# A helical minibinder against a plasmid stabilization system protein

The binder covers a mostly helical face of a plasmid stabilization system protein from Actinomycetes. The surface has a nonpolar middle, a charged and polar rim, and a tryptophan from a neighboring strand at one end.

Target sequence: MNYRIIWDDPAINAAARFLKDDPEGLQQVFAAVDLLAVDPRPIGTAEYGSPDLRRMHVGFYRVMYEITESTVTIMVMHLGRTG

Starting binder sequence: MRRARIERLIRLIEDLLEDIEEAADEIRSAPAVEVVVRLLDYIEFWIEELAAALSGDSRDEYYERRIRVLERRYERLKRALQ

On the target, I12, A16, L19, L26 and F30 form the nonpolar patch, bordered by W7, D9, N13, R17, K20, P23, E24, Q27 and D34. The binder meets it with two helices and the loop between them. Each candidate makes substitutions in the current lead, initially the starting design, and is compared with that lead. All structures and outcomes here come from prediction, and none is a laboratory measurement.

## D15E and R38F

The sequence containing D15E and R38F is predicted to bind much more loosely. In the current lead, binder D15 only grazes target N13, while R38 lies against target F30 and forms a salt bridge with target D34. Phenylalanine could still suit an aromatic neighbor but cannot pair with an acid. That is a plausible cause, though the candidate has no reliable placement on the target to confirm it.

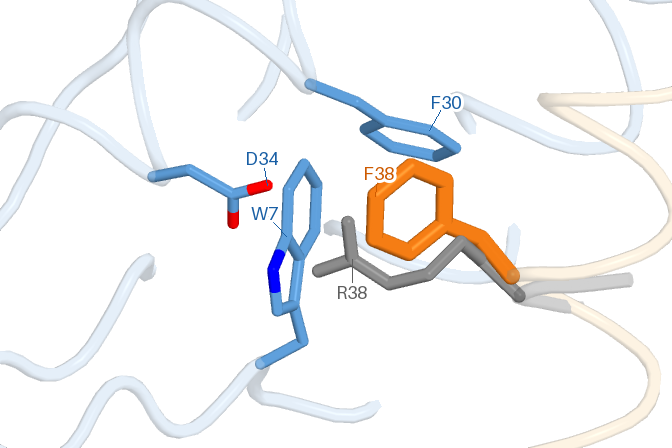
R38F near target W7, F30 and D34, with the old side chain in gray, the new one in orange and target residues in blue. Each close-up shows one of several predicted models, with close polar atoms joined by dashes; the text follows the consensus of the predictions, so the two can differ.

## L12V and P31V

After L12V and P31V, the binder shows a large predicted loss in affinity. Binder V12 still touches target D9 but lacks the backbone hydrogen bond that L12 makes to target N13. At the start of the second helix, V31 keeps proline's contact with target Q27 and adds target E24.

Farther away, binder W46 loses both its hydrogen bond and its packing with target D9, and Y42 trades its bond to the backbone of target W7 for a different bond to that residue. This end of the interface appears to loosen, though either substitution could be responsible.

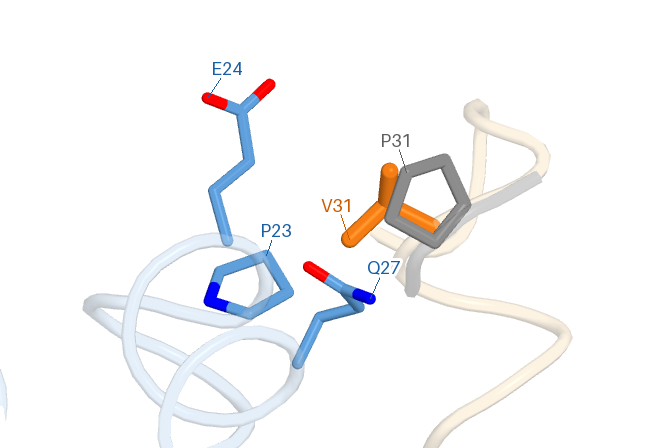
P31V beside target P23, E24 and Q27.

## L12V and L39N

Introduce L12V with L39N and the prediction is a steep decline in binding. Binder L39 normally rests on target I12 and A16. Asparagine puts an amide among hydrocarbon side chains that offer it no hydrogen bonds, which is probably costly. No dependable complex emerges, and L12V, which shortens the side chain beside target D9, may share the blame.

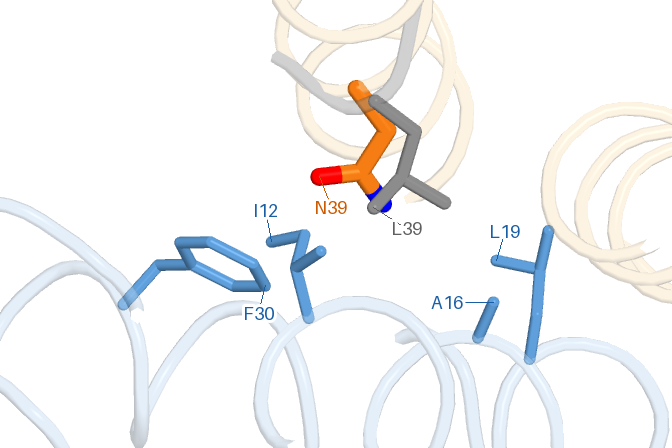
L39N laid onto the earlier design's pose, near target I12, A16, L19 and F30.

## I20V and P31D

For I20V with P31D, the computed call is far worse. Binder I20 touches target L19, and valine has less reach. Replacing P31, which meets target Q27, with aspartate brings a negative charge near target E24. Weaker packing and charge repulsion are both possible explanations, but the modelled arrangement is too uncertain to separate them.

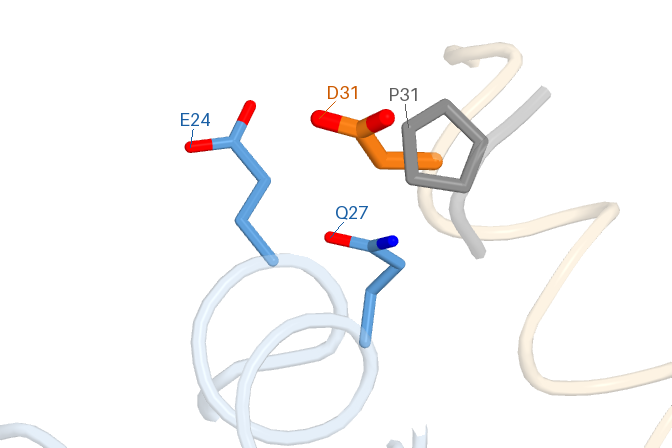
P31D beside target E24 and Q27.

## A23I and V35M

For the A23I and V35M variant, predicted binding strength shrinks sharply. Binder A23 fits against target L19 and K20, and V35 nestles among target L19, L26, Q27 and F30. Both replacements are nonpolar but larger. The lack of a convincing bound structure may mean that the extra bulk holds the helices apart.

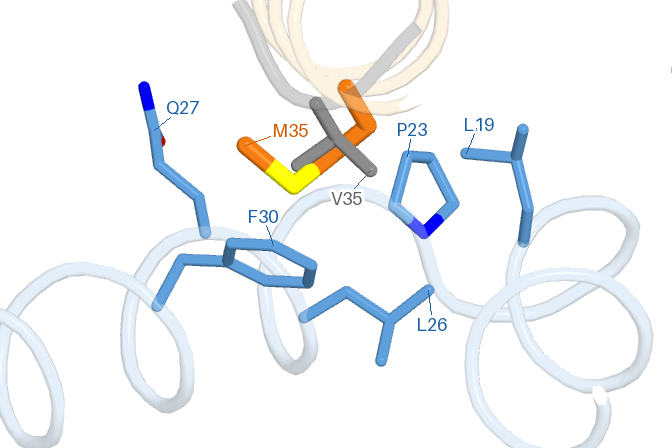
V35M among target L19, P23, L26, Q27 and F30.

## L39N and Y42F

Think of L39N with Y42F as a major downgrade to predicted binding. Asparagine again replaces the leucine facing target I12 and A16. Binder Y42 lies against target W7 and I12 and hydrogen bonds to the W7 backbone; phenylalanine keeps the ring but lacks the hydroxyl. The candidate finds no settled position, and because L39N is present, the hydroxyl's own value remains unknown.

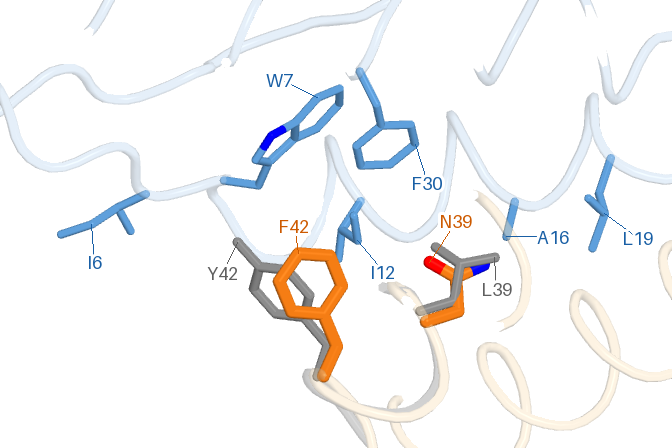
Y42F and L39N laid onto the earlier design's pose, near target I6, W7, I12, A16, L19 and F30.

## A23V and V35K

The sequence containing A23V and V35K is expected to hold the target far more loosely. Valine adds branching where binder A23 meets target L19 and K20. Lysine brings a long, charged side chain to the site V35 fills beside target L19, L26 and F30. Crowding or burial of that charge could explain why no trustworthy complex forms.

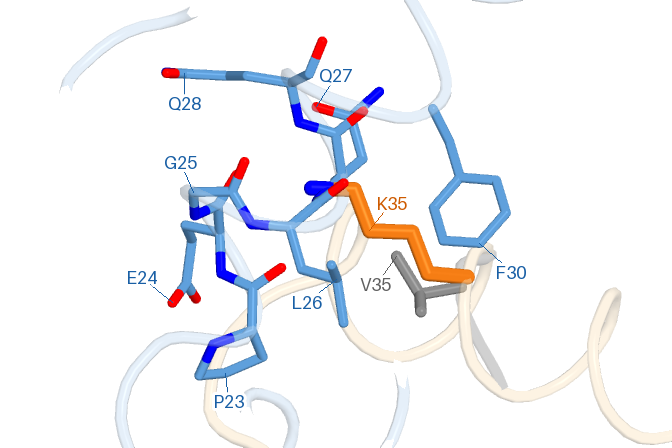
V35K laid onto the earlier design's pose, near target P23, E24, L26, Q27 and F30.

## D19R and P31I

After D19R and P31I, predicted affinity is about level with the current lead, which stays in place. Binder R19 touches target A16 and R17 just as aspartate does, despite the reversed charge. I31 retains target Q27 and also reaches target E24. These rim positions seem tolerant, although opposing effects could be cancelling.

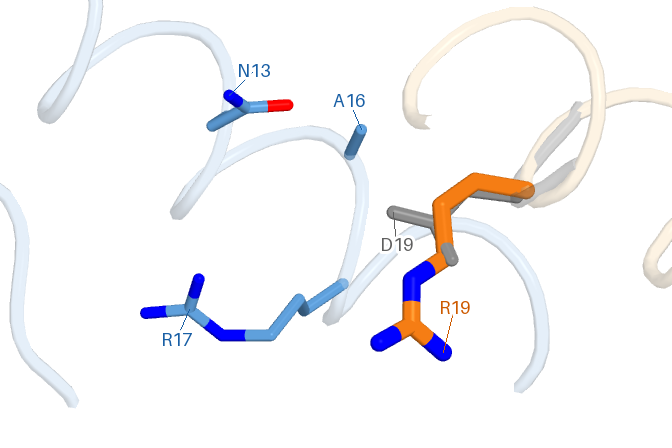
D19R beside target N13, A16 and R17.

## E22Q and R38L

Introduce E22Q with R38L and modelled binding falls steeply. Binder E22 only brushes target K20, and glutamine removes its charge. Leucine at 38 could suit target F30 but cannot form the salt bridge to target D34. As with R38F, the complex is uncertain, suggesting that nonpolar contact alone does not replace this arginine.

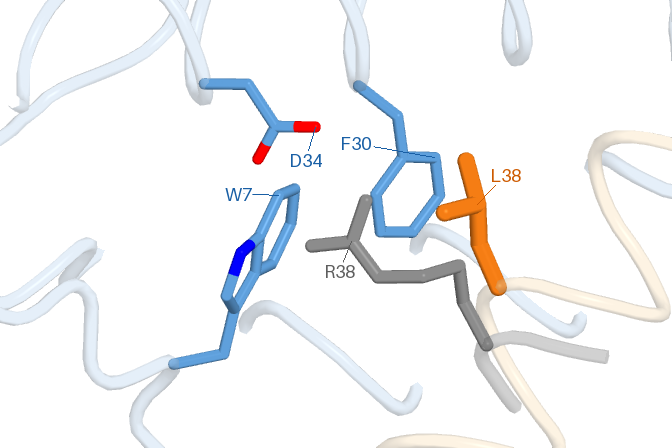
R38L near target W7, F30 and D34.

## L12I and L39F

The predicted verdict on L12I with L39F is much worse. Isoleucine moves the branch point of binder residue 12, beside target D9 and N13, closer to the backbone. Phenylalanine keeps residue 39 nonpolar but asks the space against target I12 and A16 to accept a broad ring. Poor shape fit is a reasonable guess, with no reliable structure to check it.

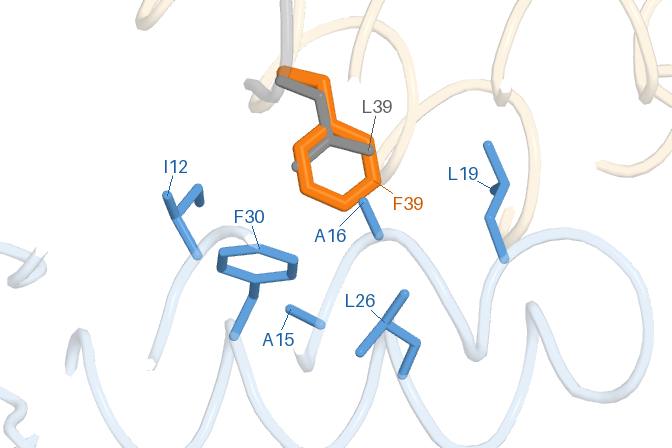
L39F among target I12, A15, A16, L19, L26 and F30.

## V36I and L39P

With V36I and L39P, expected binding strength drops greatly. Isoleucine enlarges binder V36 where it touches target L19. Proline removes the leucine that reaches target I12 and A16 and, lacking a backbone NH, is likely to distort the second helix. That could account for the failure to dock convincingly, leaving V36I hard to judge.

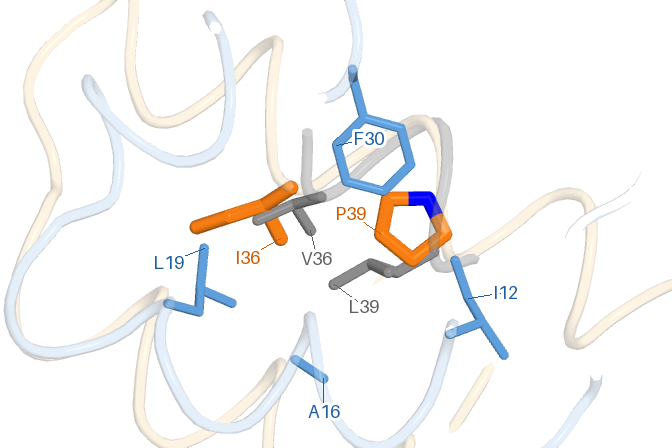
L39P and V36I laid onto the earlier design's pose, near target I12, A16, L19 and F30.

## E22A and A23R

E22A with A23R amounts to a severe downgrade in computed binding. Alanine at binder position 22 gives up only a marginal contact with target K20. Arginine at 23 replaces a methyl group close to target L19 and K20 with a large positive side chain. The binder's placement is unresolved, but this third enlargement of A23 supports the idea that space there is tight.

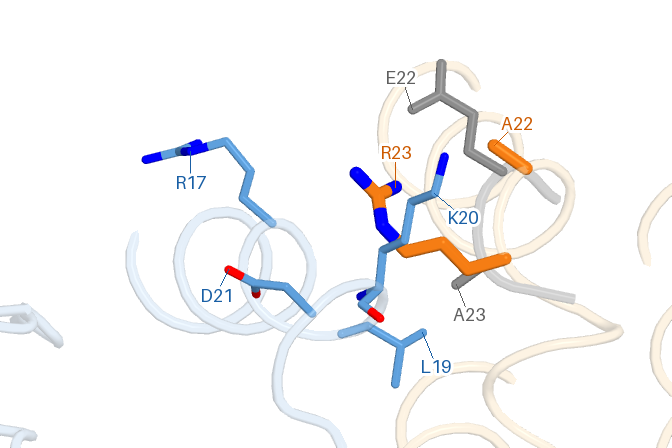
A23R and E22A laid onto the earlier design's pose, near target R17, L19, K20 and D21.

## E26L and L39V

The sequence containing E26L and L39V binds far more weakly in the prediction, with no well-defined complex. Binder E26 lies against target K20, and leucine removes a charge complementary to that lysine. Valine at 39 may be too short to reach target I12 and A16. Polar, aromatic, helix-breaking and smaller replacements for L39 all accompany large losses, which points to a need for leucine's shape, although each comes with another substitution.

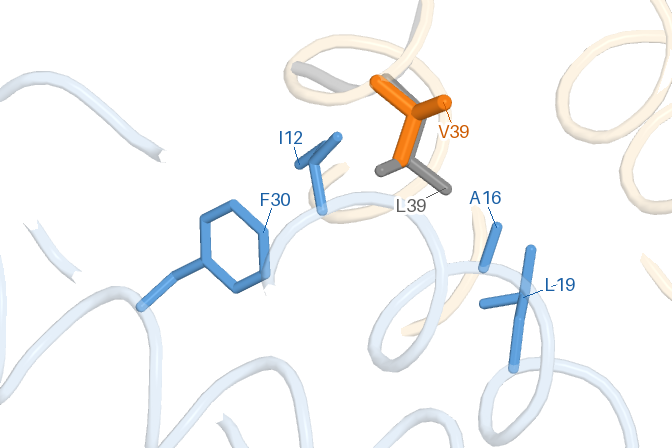
L39V near target I12, A16, L19 and F30.

## E26A and V35D

After E26A and V35D, the binder shows a large drop in modelled affinity. Alanine removes most of the binder side chain that meets target K20. Aspartate is close to valine in size but would bury a charge against target L19, L26 and F30. No credible binding mode appears; together with V35M and V35K, this suggests that position 35 needs to be both compact and nonpolar.

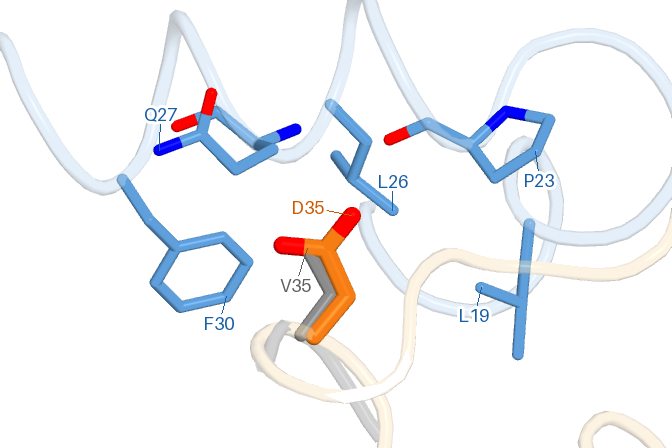
V35D laid onto the earlier design's pose, near target L19, P23, L26, Q27 and F30.

## E22D and P31A

Introduce E22D with P31A and predicted binding improves, making this candidate the current lead. Binder D22 keeps the negative charge and, like glutamate, only skims target K20. A31 touches target E24 as well as the Q27 that proline contacts. V31 and I31 also reach E24 without an overall gain, so that contact alone does not explain the result, and neither substitution can be credited separately.

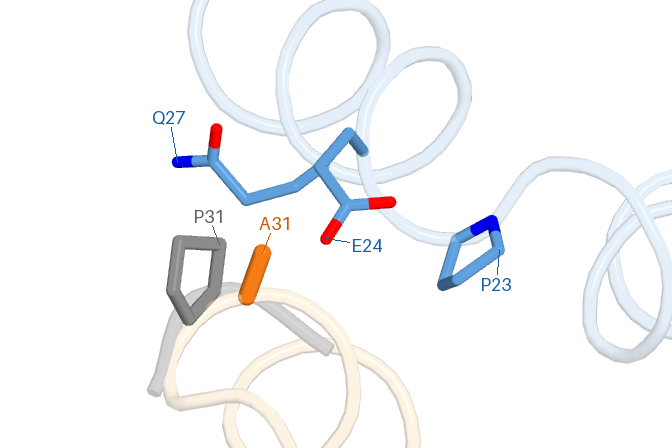
P31A beside target P23, E24 and Q27.

## L16V and D57A

With L16V and D57A added to E22D and P31A, predicted binding strength grows, and this candidate becomes the current lead. Binder V16 rests on target A16 as leucine does, while loop residue 57 has no consistent target contact before or after. Binder I20 regains the contact with target L19 seen in the starting design. The smaller valine may let the first helix settle closer, but an indirect effect of D57A is also possible.

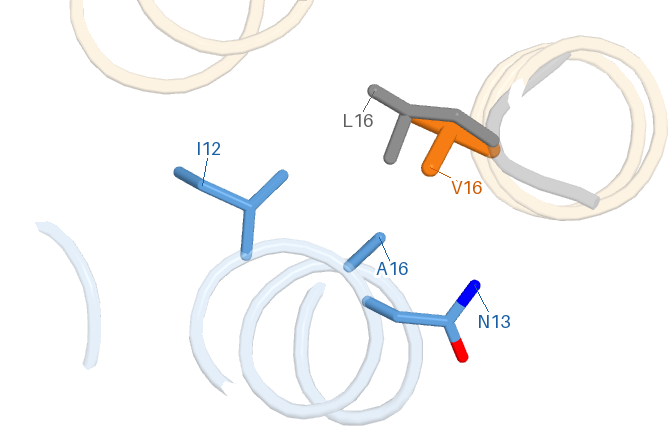
L16V beside target I12, N13 and A16.

## The resulting design

The best design carries L16V, E22D, P31A and D57A. It is predicted to bind far better than the start, with a confidently modelled interface that includes a backbone hydrogen bond between binder D22 and target K20 and a hydrogen bond from binder E34 to target Q27.

Final binder sequence: MRRARIERLIRLIEDVLEDIEDAADEIRSAAAVEVVVRLLDYIEFWIEELAAALSGASRDEYYERRIRVLERRYERLKRALQ

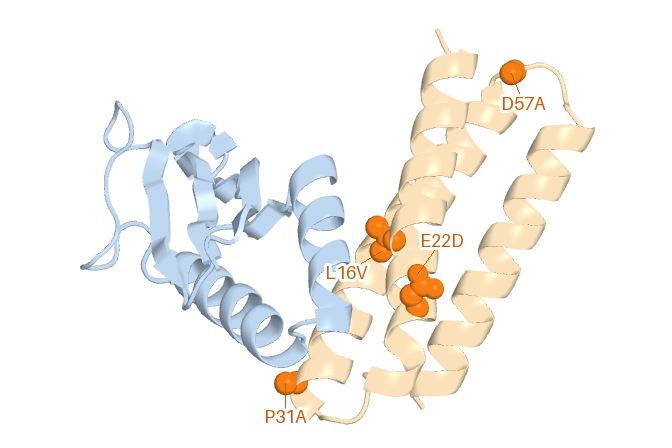
The whole final complex, with the target in pale blue, the binder in pale orange and side chains that differ from the start as orange spheres.

## What this target wants from a binder

Because the substitutions come in pairs, preferences at single positions are inferences. The predictions favor a closely fitted nonpolar center: binder V35 among target L19, L26 and F30, L39 against target I12 and A16, and a small A23 beside target L19 and K20. Binder V16, I20 and V36 complete that surface.

Around it, the favored design keeps binder R38 paired with target D34, R8 and W46 engaging target D9 with L12 alongside, Y42 bonded to the target W7 backbone, and acidic D22 and E26 near target K20. Binder positions 19 and 31 seem more flexible, with alanine at 31 in the best design.

The predictions argue against enlarging binder A23, adding bulk or charge at V35, replacing L39 even with another nonpolar residue, and trading R38 for a purely nonpolar side chain.